A nanobody against an ASCH domain-containing protein from Streptomyces

The starting design is a nanobody (VHH) that sits side-on against its target, a Streptomyces ASCH domain-containing protein, using its framework as well as its CDR loops. All structures and binding effects here are model predictions, and experiments might show something different.

Target sequence: MWPRVNGMRALELGTIGEMRERLNALVLAGRKTATTGLLAEYVEETEGLEFEGERLALLGNDGDCVATIEITGVELTSFGGVTWEHATAEGEGDRSLDEWRTGHRRFWEDIGTPVDEDTPLVCLRFRLSSPCAGT

Starting design: QVQLVESGGGLVQAGGSLRLSCAASGFTSSNIHSAWFRRAPGKEREFVAYITPSGSRTEYTDSVKGRFTISRDHAKNTVSLQMNSLRPEDTAVYYCAKWSSYSRESKTYWGQGTRVTVSA

Structure prediction before any mutation:
């Protein structure tokens, strides 16, 4: 089961540490409006796919809510089928789809979940929403 | 226009079997990924099963492993879900999802769903 914070499912970007800080900063700056997960991560999430209008708690390195985001789109795709539109919405500075794919293939290899062209993904679109509950 | 139509749902007693089918039309590519999701009352779409376009790789959610089998028909764009040893907790509307590896726009297509009810 995925963690819940303030009654919301958590969104944990990247790995803990500097990567998470950098990715969260992109969300807070409005540059990152998409993220990509593996469909395999959902085999243990009984609440199912995220849905449009769902609010998620963006977590910092300490497990605290640093922002609330609202899901605006959910699409299934393959690793080889990711669009340039999605890659640019991730806001990570990739200059091409090839650069996005190279970086993400390395990331998933480094964390022990290597991918190929057929690997199914969940592509989430979102916007920054209100501050975390109890502002 | 891509269209997906699920069939094969119904009422069945626990321990029984059902076979769901998803017929697809309107895809121009043979490189189509397929998955089954289900929505139980009060829940969102839960992942059930996935199959690659070639049929060479499948994935299942843990609660259905060993009981459910996803397969491709030799006819293209048809995928099936064989559901054995059904339990009351399998009661849901089952949705077929499909997407192309090579679409210019990444888009997931969903059927309208077929209802499965498993009575104790």
């Amino acid at each position: 089961m995925w963690p819940r914070v303030n009654g919301m499912r958590a969104l944990e970007l990247g790995t803990i540490g500097e990567m998470r800080e950098r990715l969260n900063a992109l969300v807070l700056a409005g540059r990152k409006t998409a993220t990509t997960g593996l469909l395999a991560e959902y085999v243990e999430e009984t609440e199912g796919l995220e849905f449009e209008g769902e609010r998620l708690a963006l977590l910092g390195n300490d497990g605290d809510c640093v922002a609330t985001i609202e899901i605006t789109g959910v699409e299934l795709t393959s690793f080889g089928g990711v669009t340039w539109e999605h890659a640019t919405a991730e806001g990570e500075g990739d200059r091409s789809l090839d650069e996005w794919r190279t970086g993400h293939r390395r990331f998933w290899e480094d964390i022990g979940t290597p991918v190929d062209e057929d690997t199914p993904l969940v592509c989430l679109r979102f916007r920054l929403s209100s501050p975390c509950a109890g502002t | 226009q891509v269209q997906l139509v699920e069939s094969g749902g119904g009422l069945v007693q626990a321990g029984g079997s059902l076979r769901l089918s998803c017929a697809a039309s309107g895809f121009t590519s043979s490189n189509i990924h397929s998955a089954w999701f289900r929505r139980a009352p009060g829940k969102e779409r839960e992942f059930v099963a996935y199959i690659t376009p070639s049929g060479s790789r499948t994935e299942y959610t843990d609660s259905v492993k060993g009981r459910f089998t996803i397969s491709r028909d030799h006819a293209k764009n048809t995928v099936s879900l064989q559901m054995n040893s059904l339990r009351p907790e399998d009661t849901a509307v089952y949705y077929c999802a499909k997407w192309s590896s090579y679409s210019r726009e990444s888009k997931t297509y969903w059927g309208q769903g077929t209802r499965v009810t498993v009575s104790a």

Numbering is sequential along each chain and follows no antibody scheme. The binder's framework residues F37, F47 and W110 cover a hydrophobic patch formed by target L39, V43, L49 and L76. From CDR3, W99, S106 and T108 meet the target strand that runs from E75 to S78. In CDR2, Y50 and R57 reach the acidic target loop carrying D116 and D118. Each round mutates the template, meaning the best design so far.

1. S103->P changes a CDR3 serine that has no stable contact with the target. Predicted affinity increases greatly, and the variant becomes the template. The proline makes no stable contact at this stage either, so contacts do not explain the gain. Its ring restricts the backbone and may hold the loop in a shape suited to binding.

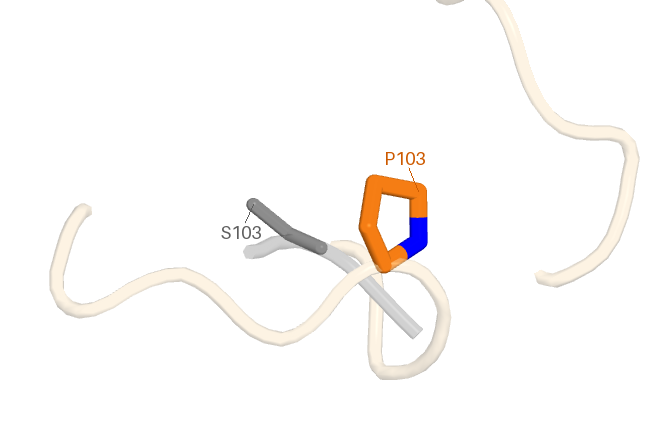
S103->P, with the old side chain gray and the new one orange; target residues, blue in close-ups, are too distant to be drawn here. Only one of the repeated predictions is pictured each time, with dashes for its possible hydrogen bonds; the discussion ignores those that don't recur across predictions.

2. W99->A and T108->I alter CDR3 together. W99 rests on target L76 and T77, while T108 lies against L76 and hydrogen bonds to E75 and the L76 backbone. The pair is predicted to be severely damaging, and the template stays. No reliable pose emerges. Losing a broad ring, a hydroxyl or both could be responsible.

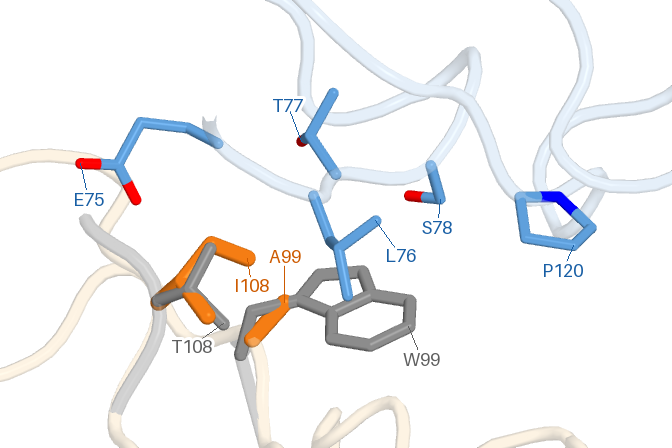
W99->A and T108->I laid onto the template's pose, with target E75, L76, T77, S78 and P120.

3. R104->N is combined with T108->Y. Binder R104 hydrogen bonds to the backbone of target G80 and V82 and touches G81, T83 and L97, though it lies near the like charge of target R101. T108 holds target E75 and L76. Predicted binding is sharply reduced, and neither mutation is kept. The binder cannot be placed with confidence. Tyrosine may be too bulky beside the strand, but removing the arginine could also contribute.

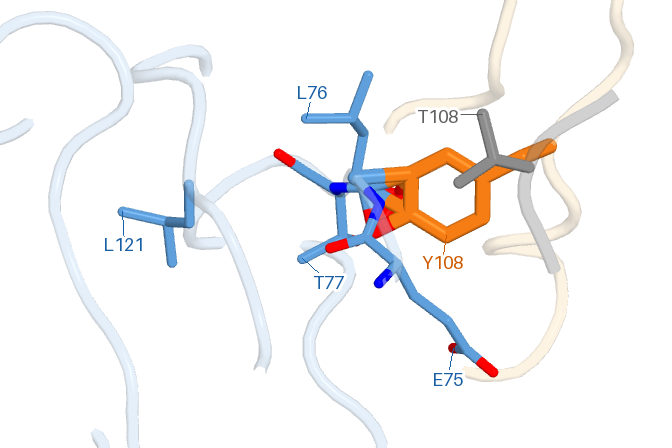
T108->Y with target E75, L76, T77 and L121.

4. A97->L enlarges a residue at the base of CDR3 that only grazes target L76. Predicted affinity decreases steeply, so alanine stays. The variant has no dependable pose. There is probably little room here, and leucine may displace the neighboring binder side chains that cover L76.

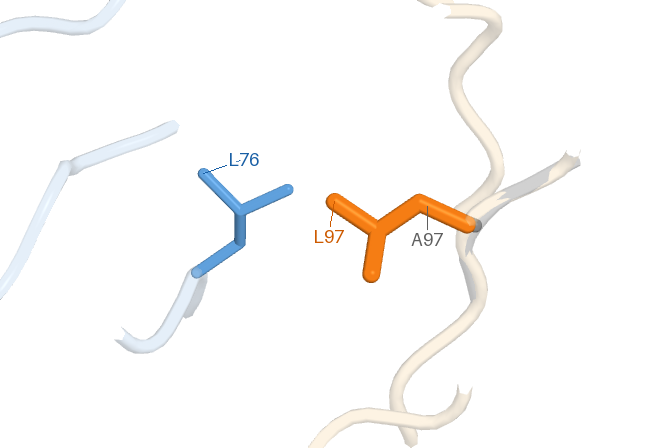
A97->L laid onto the template's pose, with target L76.

5. T108->W, on its own, replaces the threonine bonded to target E75 and L76. It is predicted to be highly damaging and is dropped. Again no trustworthy pose is found, but this time the loss belongs to position 108 alone. An indole probably cannot fit where the small hydroxyl group meets the strand.

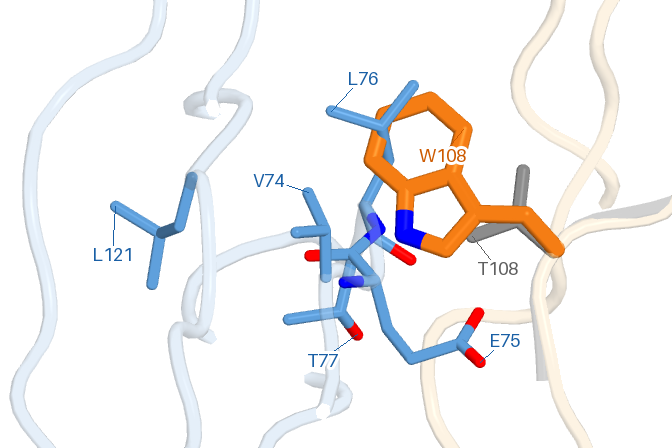
T108->W laid onto the template's pose, with target V74, E75, L76, T77 and L121.

6. R104->K and S106->R change the arginine that reaches the target backbone at G80 and V82, and a serine that in this template only brushes target E75 and T83. Predicted binding is reduced, and the template is retained. K104 has no lasting contact, and R106 remains as marginal as the serine. Lysine keeps the charge without the guanidinium group, so lost hydrogen bonds are a plausible cause, although the two mutations are not separated.

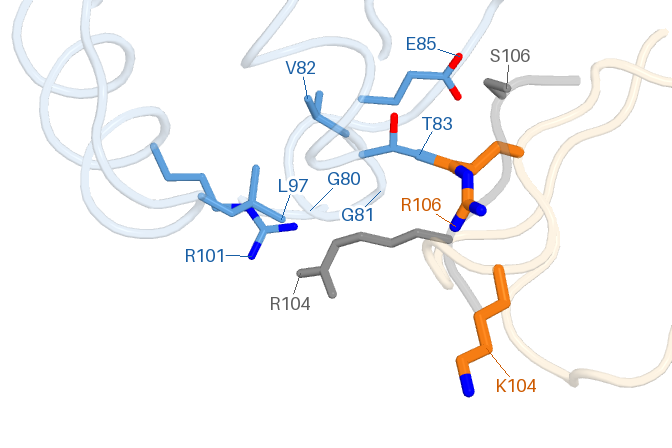
R104->K and S106->R with target G80, G81, V82, T83, E85, L97 and R101.

7. T108->Q puts a longer polar side chain in place of the threonine on target E75 and L76. A large decrease in predicted affinity follows, and threonine stays. The glutamine lies against target E75 and hydrogen bonds to the backbone of V74 and L76, but the bonds to E75 are gone, and binder W110 loses its contact with target L49. Polarity alone seems insufficient, as the extra length may shift the nearby framework.

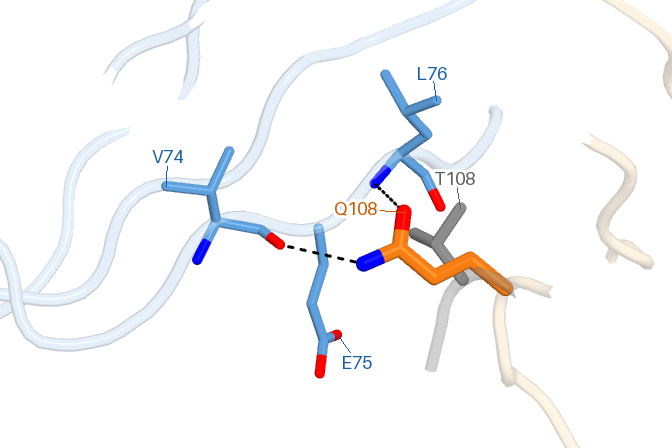
T108->Q with target V74, E75 and L76.

8. T52->N in CDR2 accompanies S106->H in CDR3. Both old residues make only glancing contact, T52 with target D118 and S106 with target E75 and T83. The pair is predicted to be strongly advantageous, and both join P103 in the template. N52 presses against D118 and hydrogen bonds to it. H106 nestles among target E75, T77, T83, H86 and C123 and bonds to the T83 backbone. An amide suits a carboxylate, and an imidazole can fill a partly polar hollow, so either or both may supply the gain.

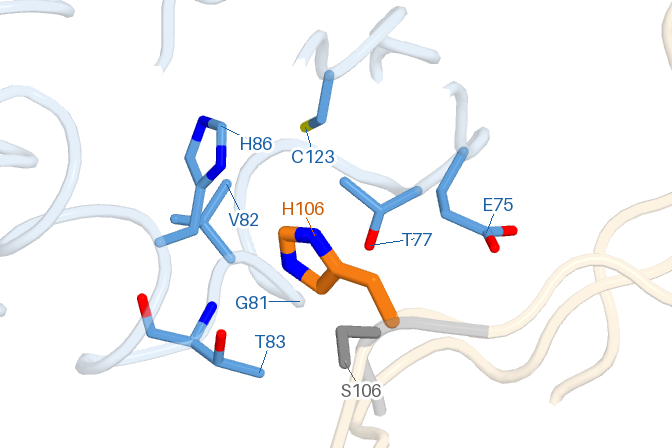
S106->H with target E75, T77, G81, V82, T83, H86 and C123.

9. W99->Y and S101->R replace the tryptophan on target L76 and T77 and a CDR3 serine whose backbone hydrogen bonds to target S78. Predicted binding is greatly reduced, and both are discarded. Without a convincing pose, the cause is uncertain. The smaller ring may cover the strand less well, or the arginine may crowd it.

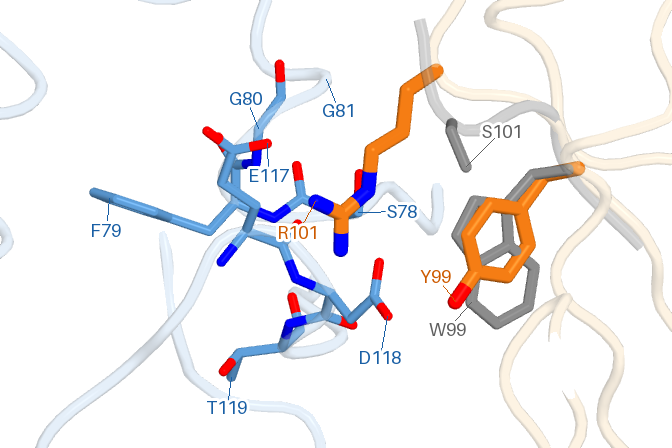
W99->Y and S101->R laid onto the template's pose, with target S78 to G81 and E117 to T119.

10. Y102->H changes a CDR3 tyrosine that leans on target G80 and hydrogen bonds to target E117. Predicted affinity decreases, leaving the template as it is. H102 makes no persistent contact. Binder H106 also loses its packing against target E75 and H86 and its bond to the T83 backbone, which suggests that position 102 influences how the rest of the loop sits.

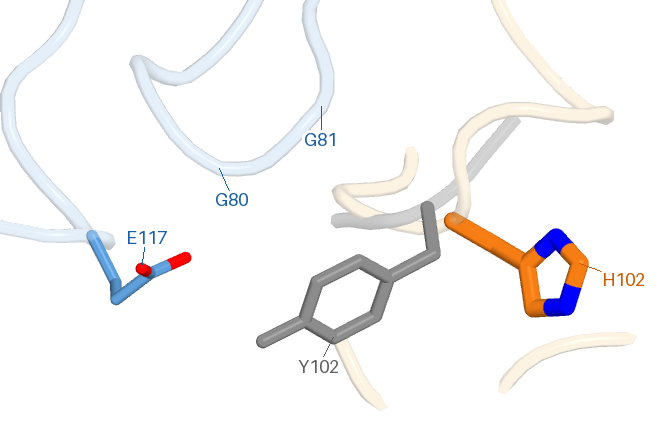
Y102->H with target G80, G81 and E117.

11. W99->L and H106->T exchange two CDR3 rings for smaller side chains. W99 covers target L76 and T77, and H106 occupies the hollow by target T83 and H86. The combination is predicted to be damaging and is not carried forward. The binder adopts a different pose, with L99 on target L39, A40, Y42 and V43, and T106 on A40 and V43. One or both rings probably help keep CDR3 on the strand.

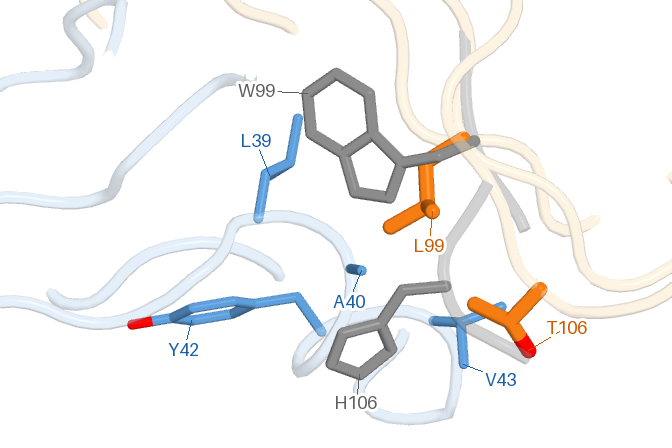
W99->L and H106->T, with the template laid onto the variant's pose beside target L39, A40, Y42 and V43.

12. S101->T and K107->N alter the serine whose backbone bonds to target S78 and a CDR3 lysine that skims target E75. Predicted affinity decreases markedly, so neither is adopted. T101 now touches target G81 and lacks the S78 bond, while N107 still only skims E75. Branching at 101 may pull the backbone out of line, though an effect at 107 cannot be excluded.

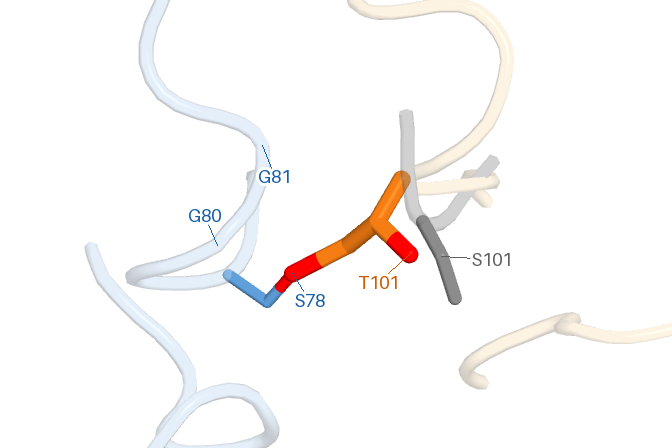
S101->T with target S78, G80 and G81.

13. N52->G and T108->V change the binder's hydrogen bond partners for target D118 and for target E75 and L76, respectively. The pair is predicted to be very damaging, and the template stands. No pose is well supported. Valine has threonine's shape without its hydroxyl, and glycine has no side chain to offer D118, so lost polar contacts at either site could account for the result.

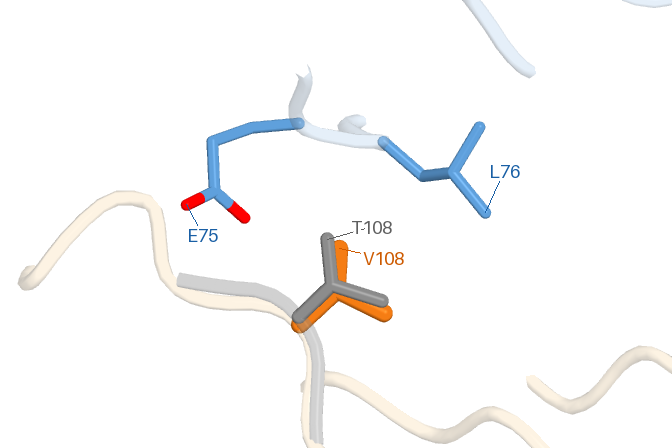
T108->V laid onto the template's pose, with target E75 and L76.

14. E105->P and H106->N affect adjacent CDR3 residues. E105 scarcely meets target T83, whereas H106 fills the hollow beside it. Predicted binding is heavily reduced, and the variant is set aside. Its placement is uncertain. Proline might distort the loop at this position, and asparagine might fill the hollow less fully than histidine.

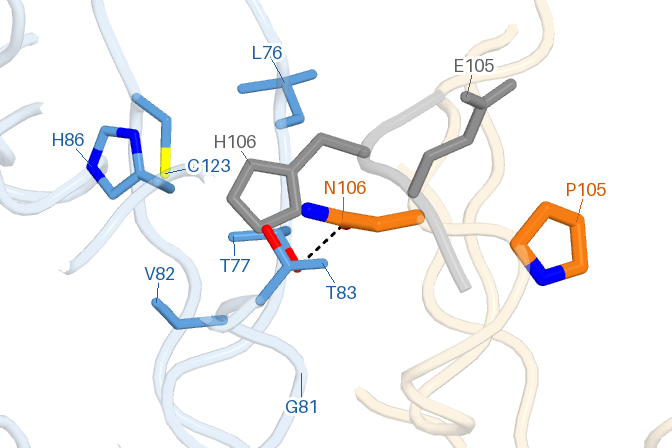
E105->P and H106->N laid onto the template's pose, with target L76, T77, G81, V82, T83, H86 and C123.

15. Y102->R replaces the tyrosine that contacts target G80 and E117. Predicted binding is improved, and the variant becomes the template. R102 itself only lightly touches those residues, but binder H106 gains packing against target V82 and a hydrogen bond to the G81 backbone. As in round 10, the outcome tracks the seating of H106, which points to an indirect effect. Attraction to the target's acidic loop may also help, although no salt bridge appears.

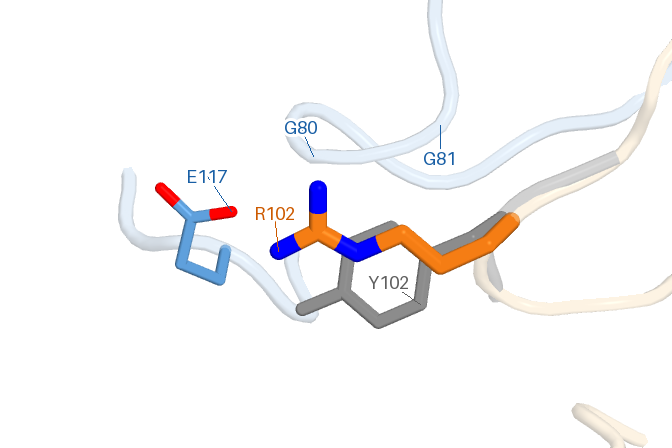
Y102->R with target G80, G81 and E117.

The best design overall carries T52->N, Y102->R, S103->P and S106->H, and its predicted binding is greatly improved over the start. Its interface is modelled with confidence, and P103 now rests against target G81.

Final design: QVQLVESGGGLVQAGGSLRLSCAASGFTSSNIHSAWFRRAPGKEREFVAYINPSGSRTEYTDSVKGRFTISRDHAKNTVSLQMNSLRPEDTAVYYCAKWSSRPREHKTYWGQGTRVTVSA

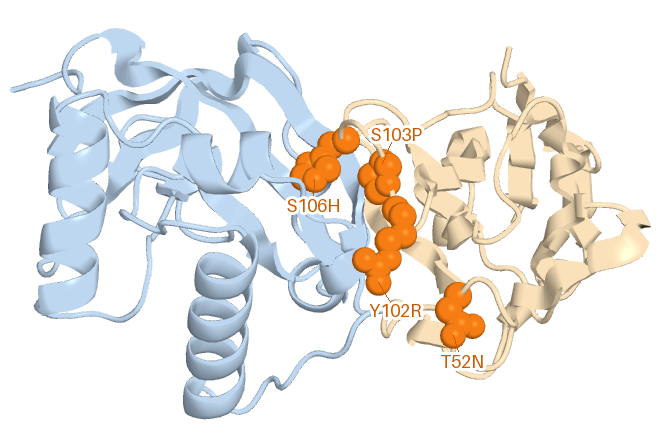
The whole final complex, with the target pale blue, the binder pale orange and the side chains that differ from the start as orange spheres.

For this target, the predictions favor a binder that covers the hydrophobic patch and lies closely along the E75 to S78 strand. Aromatic F37, F47 and W110 provide the cover, although no round varies them. Along the strand, the preferred binder has a broad ring at W99, small residues at A97 and S101, and a short hydroxyl-bearing side chain at T108. Beside the strand, it places H106 in the hollow by target T83 and H86, apparently supported by P103 and R102 in the same loop. Binder Y50, N52 and R57 offer hydrogen bond donors and positive charge to the acidic target loop around D116 and D118. The predictions argue against added bulk at binder positions 97 and 108 and against histidine at 102. They also disfavor replacing N52, W99, S101, R104 or H106, though that evidence comes only from paired mutations.